# A minibinder against the FAD-binding domain of dihydroorotate dehydrogenase B

The starting design is a 63-residue minibinder with three helices. It lies against the FAD-binding FR-type domain of the electron transfer subunit of Clostridium perfringens dihydroorotate dehydrogenase B (NAD(+)).

Target sequence: MEYFKGKVKENIELVEGIYSLVVEHEAKINAGQFYMIKTPNTFLGRPISVCEVNGNDVRFVYATVGAGTNEMKKMISGDEIEIIGPLGNGFDI

Starting binder: SRIRRLVENLGDPRIKETFIALIRRFNEAQDAGPGSPEADAEIDRIHRDSMAELIRLVEEAEQ

In silico complex, binder last:
């Protein structure tokens, strides 16, 4: 399990209550696994599934279901987040 | 294989609600015991089972 930082490139609502978060990073991230995403305003990371990886960009898809994920939707381009993982076994769609 | 097809099908209420339930269950399992082996195993199980269900629903929606 590794810790690294990422910079938010976009954080947009796809449909009501579901968001796409794109993060630029320098670490290798595997699609089909989940990672903990921690924002500066929270004590705990939230487990989020990786949607896709494109070069140094990774896209997470999440739903706003509680305080932690509600803080996540406030992130904007240029903000820094912490990424912790990989966690669990990979699973492709 | 990418989960872009999942995103493209979030207009389907069953897929949307299943995904929301996945994220909710993740958060609940994390909150119950952060970092414990039991919580980690439960989160992994939730992820595996829910992704399998989402895959089936996406395949049905695309037919």
């Amino acid at each position: 399990m590794e810790y690294f930082k990422g910079k938010v490139k976009e954080n947009i609502e796809l449909v009501e209550g579901i968001y796409s978060l794109v993060v630029e990073h320098e670490a290798k991230i595997n699609a089909g696994q989940f990672y903990m995403i921690k924002t500066p305003n929270t004590f705990l990371g939230r487990p989020i599934s990786v949607c896709e990886v494109n070069g140094n960009d990774v896209r997470f898809v999440y739903a706003t279901v509680g305080a932690g994920t509600n803080e996540m939707k406030k992130m904007i381009s240029g903000d820094e987040i912490e990424i912790i993982g990989p966690l669990g076994n990979g699973f492709d769609i | 294989s990418r989960i872009r097809r999942l995103v493209e099908n979030l207009g389907d209420p069953r897929i949307k609600e299943t995904f929301i339930a996945l994220i909710r269950r993740f958060n609940e399992a994390q909150d119950a015991g952060p970092g414990s082996p039991e919580a980690d195993a439960e989160i992994d199980r939730i992820h595996r089972d829910s992704m399998a269900e989402l895959i089936r629903l996406v395949e049905e929606a695309e037919q």

Helix 1 meets target Cys51, Glu52 and Ile93. Helix 2 runs from target Val15 and Ile18, past Ala63 and Val65, to Arg46, while helix 3 covers target Phe34 and the loop from Gly88 to Phe91. All structures and outcomes here are computed predictions, plausible but untested by experiment.

Each mutant is made from the best design so far, called the reference. Residues belong to the binder unless identified as the target's.

## Contacts across the three helices

The first mutant combines Gln30Leu and His47Phe. Gln30 rests on target Met36, while His47 touches target Gln33 and Phe34 and hydrogen-bonds to Ser49. This variant is predicted to bind about as well as the start, which remains the reference. The binder shifts, with Leu30 adding target Pro47 and Phe47 contacting target Phe34 and Phe91. The new nonpolar contacts may only offset the lost hydrogen bond and packing lost elsewhere.

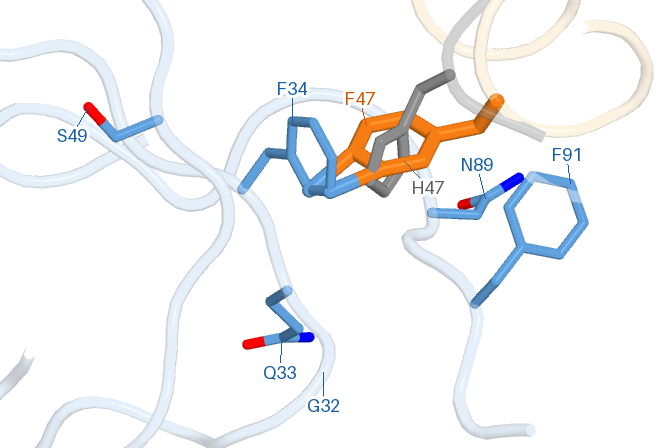
His47Phe, with the old side chain in gray, the new one in orange, and target residues including Phe34, Ser49 and Phe91 in blue. The close-ups each come from a single predicted structure, whose polar contacts are dashed; a bond that most other predictions lack is treated as absent in the text.

Ile3Phe and Ile23Leu change two isoleucines, the first against target Cys51 and Ile93, the second against target Ala63 and Val65. Modelled binding falls relative to the reference. The mutant cannot be placed reliably, so there are no contacts to say which edit is responsible.

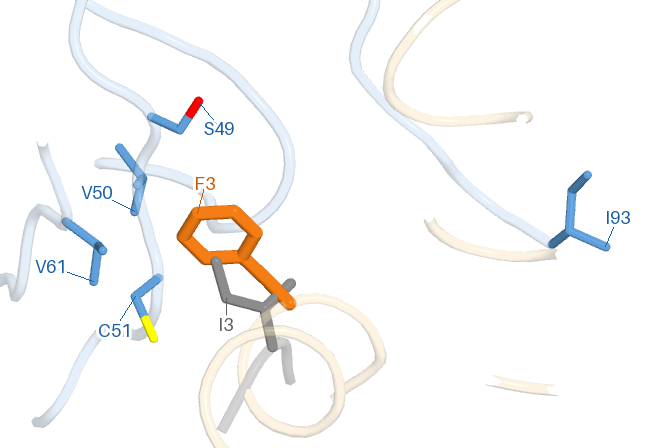
Ile3Phe beside target Val50, Cys51 and Ile93.

Next come Lys16Thr and Phe26His. Lys16 lies along target Val15 and hydrogen-bonds to the backbone of target Glu16, and Phe26 sits on target Pro47. With both edits in place, binding is expected to be weaker, and the binder's position is uncertain. Threonine may be too short for the backbone bond, though the histidine could also contribute.

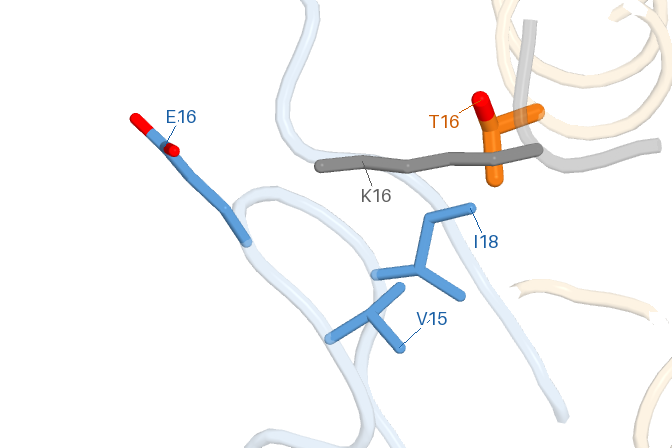
Lys16Thr with target Val15, Glu16 and Ile18.

Asp44Pro replaces a helix 3 residue that touches target Gly88 and hydrogen-bonds to both the backbone and side chain of target Asn89. The variant is predicted to bind worse, with no dependable placement. Proline cannot supply those bonds and tends to disrupt a helix, and either could explain the loss.

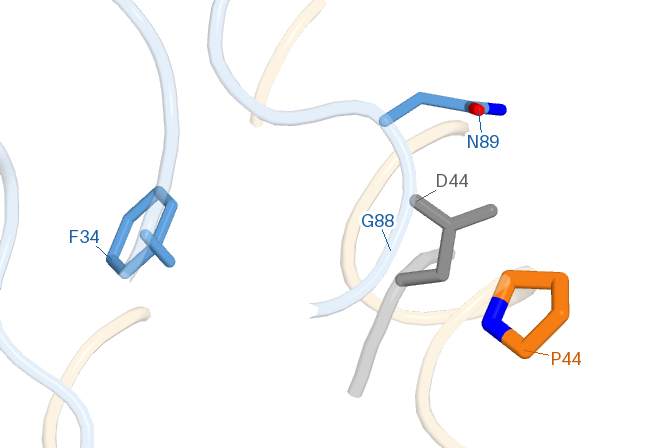
Asp44Pro near target Phe34, Gly88 and Asn89.

Val7Ile is paired with Asp40Val. Val7 only grazes target Leu14, Cys51, Arg59 and Val61, and Asp40 has no lasting partner. Computed binding rises, and this mutant becomes the reference. Ile7 settles against target Cys51 and Val61, Val40 brushes target Phe34, and Ile43 gains target Pro47. Isoleucine's extra carbon plausibly fills a gap over the target's strands, although the edits are not tested separately.

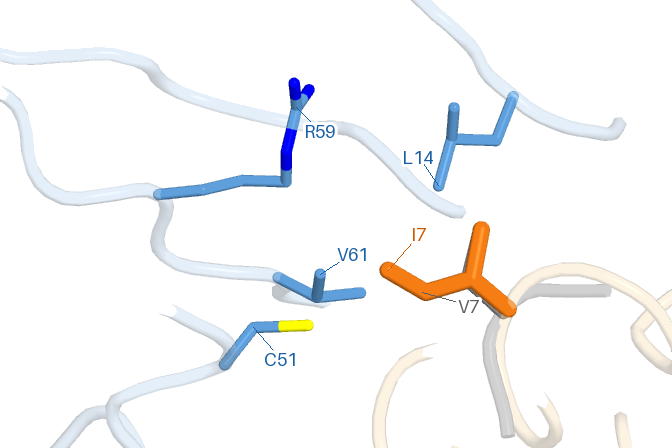
Val7Ile among target Leu14, Cys51, Arg59 and Val61.

## Helix 2, from target Ile18 to Arg46

Asn27Trp and Gln30Tyr put aromatic rings on successive turns. Asn27 lies against target Arg46 and hydrogen-bonds to it. Gln30, in this reference, touches target Met36 and Pro47 and bonds to the backbone of Gly45. With these edits, predicted binding is far weaker. No clear arrangement emerges, but trading polar contacts for bulk is a likely cause.

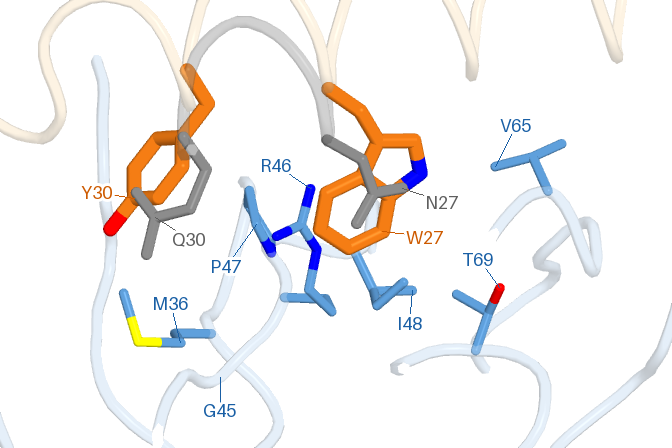
Asn27Trp and Gln30Tyr with target Met36, Gly45, Arg46 and Pro47.

Phe19Met and Asp31Asn alter two kinds of contact. Phe19 covers target Ile18, Val61, Tyr62 and Ala63, and Asp31 forms a salt bridge with target Arg46. The variant is expected to bind far worse, and its placement is unresolved. Losing the broad ring, the negative charge or both could account for this.

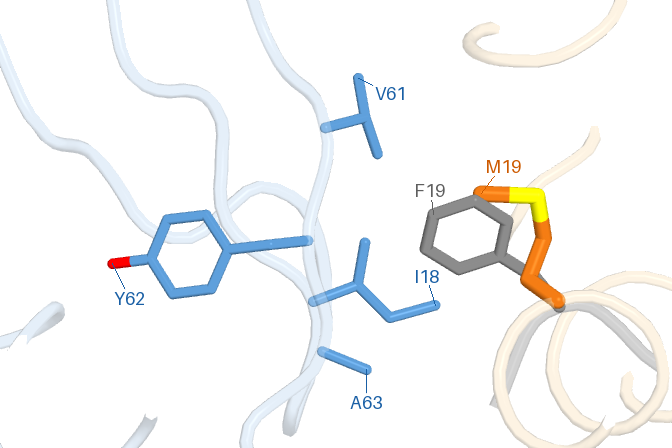
Phe19Met beside target Ile18, Val61, Tyr62 and Ala63.

Lys16Met with Asn27Trp replaces the side chains that hydrogen-bond to the target's Glu16 backbone and Arg46. Modelled binding drops sharply, again without a trustworthy structure. Methionine lacks lysine's hydrogen-bond donor, and tryptophan may suit the arginine's surroundings poorly.

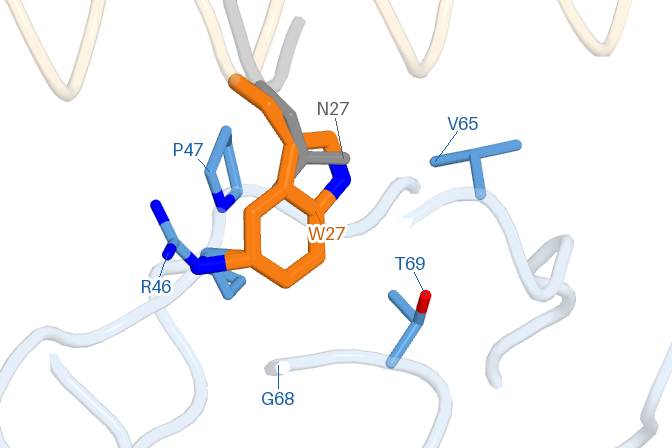
Asn27Trp near target Arg46, Val65 and Thr69.

Ile23Gln puts a polar side chain where isoleucine touches target Ala63 and Val65. With this single edit, predicted binding is stronger, and the mutant becomes the reference. Gln23 keeps both contacts, reaches target Thr69 and hydrogen-bonds to the backbone of target Pro47. Satisfying that backbone group apparently outweighs the loss of Asn27's hydrogen bond to target Arg46 and Ile55's contact with target Phe91.

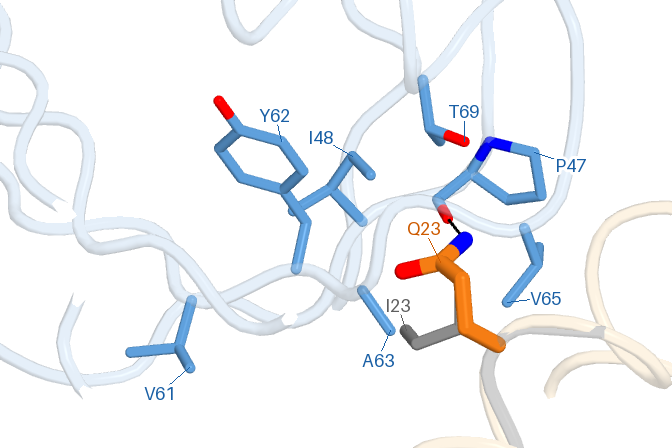
Ile23Gln with target Pro47, Ala63, Val65 and Thr69.

Phe19Ile and Gln23Met replace the ring over target Ile18 and Val61 to Ala63, and the amide bonded to target Pro47. The variant is predicted to bind worse. Ile19 retains only target Ile18, while Met23 touches target Ile48, Tyr62, Ala63 and Val65 but lacks the backbone bond. Both losses may matter.

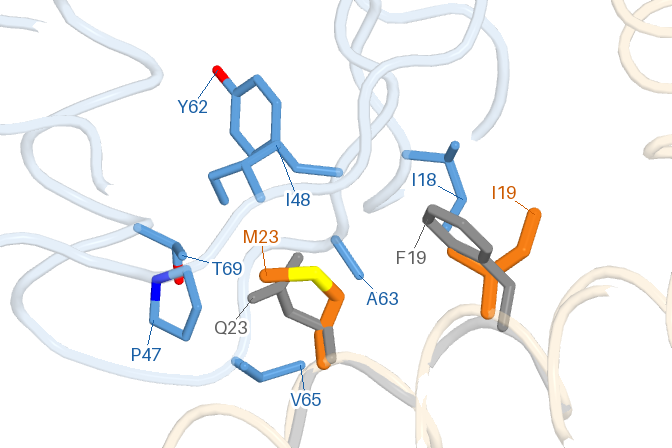
Gln23Met and Phe19Ile among target Ile18, Pro47, Tyr62 and Ala63.

Asn27Trp, Asp31Trp and Val40Asn come together. Asn27 touches target Arg46, Asp31 pairs with its charge, and Val40 skims target Phe34 and Gly88. Computed binding falls steeply. Trp27 contacts target Arg46, Val65 and Thr69, Trp31 meets target Leu44, and Asn40 finds no steady partner. The salt bridge and Gln23's backbone bond both disappear, and the added aromatic surface seems unable to compensate.

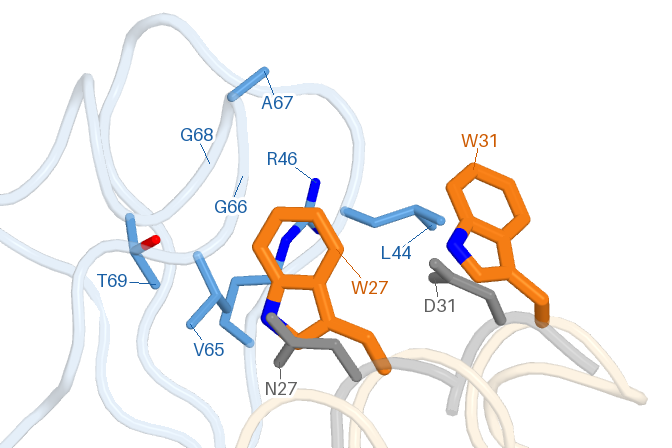
Asn27Trp and Asp31Trp beside target Leu44, Arg46, Val65 and Thr69.

Ile20Trp and Asp31Tyr change a contact with target Ile18 and the same salt bridge. With this pair, binding is expected to be weaker. Trp20 spreads over target Gly17, Ile18 and Ala63 to Val65, and Tyr31 hydrogen-bonds to target Arg46. A neutral hydrogen bond may be a poor substitute for the charge pair, though the tryptophan's own effect is unknown.

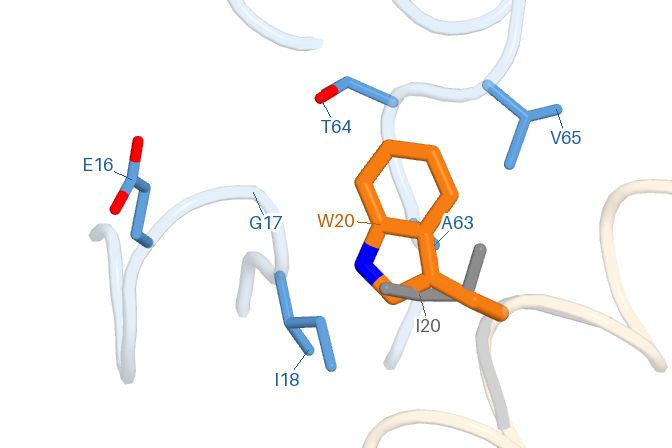
Ile20Trp with target Gly17, Ile18, Ala63, Thr64 and Val65.

## Around target Pro47 and the flanking loops

Leu22Met changes a residue with no consistent target contact, and Phe26Ala removes a ring lying on target Pro47. The variant is predicted to bind better, and both edits are carried forward. Ala26 still touches the proline, while Met22 just reaches target Ser49 and Val50. Elsewhere, Leu6 gains target Val50 and Val40 closes on target Phe34, though Asp44 loses a hydrogen bond to target Asn89. The local contacts do not explain the gain, but less bulk may let the helices seat differently.

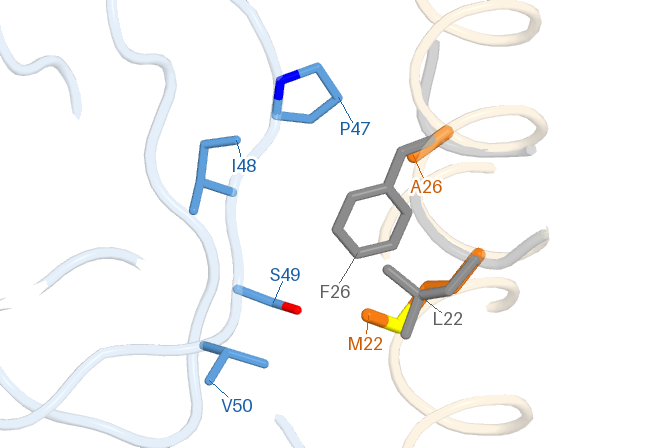
Phe26Ala and Leu22Met along target Pro47, Ile48, Ser49 and Val50.

Ser36Thr changes a loop residue that makes no sustained contact with the target. Modelled binding stays about level, and the reference is unchanged. Threonine finds no partner either, which probably explains the indifference.

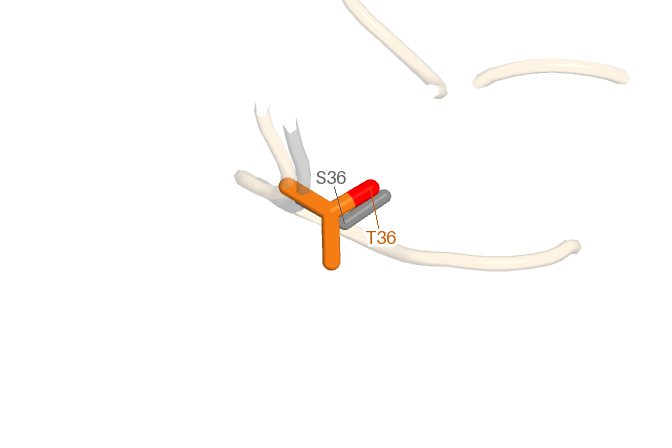
Ser36Thr, with no target residue near enough to be drawn.

Leu10Phe, Phe19Val and Arg24Tyr are made together. Leu10 touches target Val15 and Ile18, Phe19 now spans target Ile18, Val50 and Val61 to Ala63, and Arg24 grazes target Val65. With these edits, predicted binding is weaker. Phe10 adds target Leu14 and Tyr24 rests on target Val65, but Val19 keeps only target Ile18, and Arg4 loses its salt bridge to target Glu52. Gains at the edge probably cannot replace the ring at position 19.

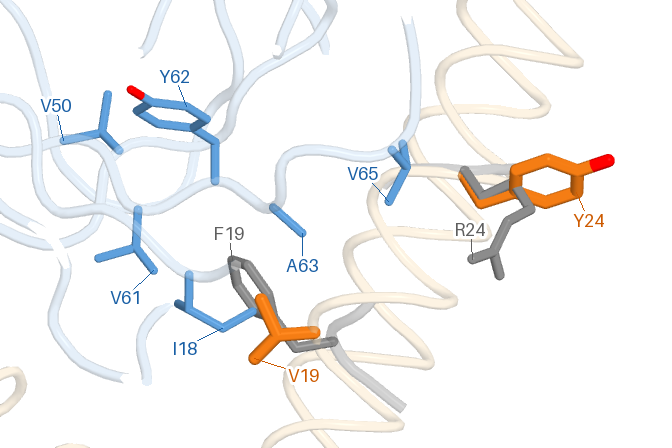
Phe19Val and Arg24Tyr with target Ile18, Val50, Val61 and Val65.

Asn27Asp, His47Phe and Ile55Phe span helices 2 and 3. Asn27 lies against target Arg46, His47 touches target Phe34, Pro47 and Ser49, and Ile55 only brushes target Asp92. The variant is predicted to bind better and becomes the reference. Asp27 joins Asp31 in salt-bridging target Arg46, Phe47 adds target Ile48, and Phe55 meets target Phe91 and Ile93. Each edit could help, but none is isolated, and His47Phe brings no net gain in its earlier pairing with Gln30Leu.

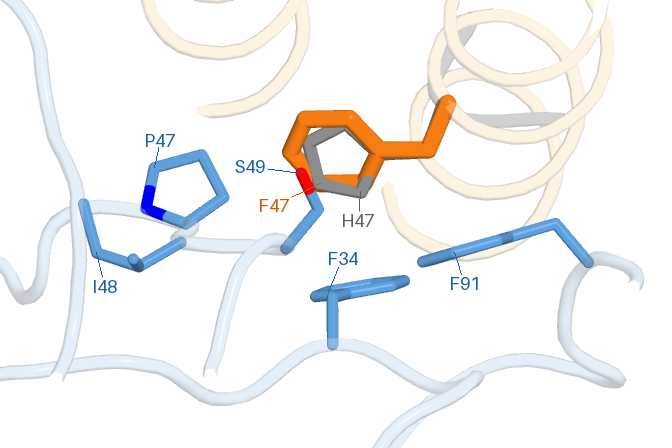
His47Phe among target Phe34, Pro47, Ile48, Ser49 and Phe91.

## The whole interface

The best design carries Val7Ile, Leu22Met, Ile23Gln, Phe26Ala, Asn27Asp, Asp40Val, His47Phe and Ile55Phe. It is predicted to bind far better than the start, with a confidently modelled interface.

Final binder: SRIRRLIENLGDPRIKETFIAMQRRADEAQDAGPGSPEAVAEIDRIFRDSMAELFRLVEEAEQ

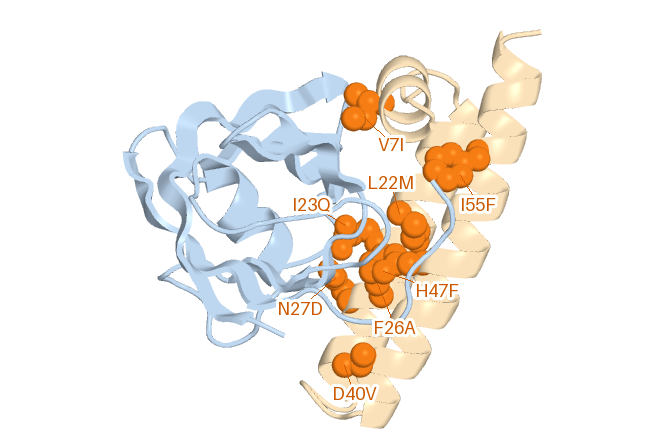
The final complex, with the target in pale blue, the binder in pale orange and side chains that differ from the start as orange spheres.

The predictions favor nonpolar coverage of the target's strands by Ile7 and Phe19, with Val40, Phe47 and Phe55 extending it across target Phe34, Phe91 and Ile93. Alanine suffices at position 26, at least alongside Met22. They also favor well-placed polar groups: glutamine at 23 for the backbone of target Pro47, aspartates at 27 and 31 for target Arg46, and Lys16 and Asp44 for the target's loop backbones. Only Gln23 has its gain shown by a single edit.

The predictions argue against proline at 44, smaller side chains at 19, tryptophan at 27, and removing the charge at 16 or 31, although all but the proline are tested only alongside other edits. Here, added bulk that comes with the loss of a salt bridge or backbone hydrogen bond is generally expected to weaken binding.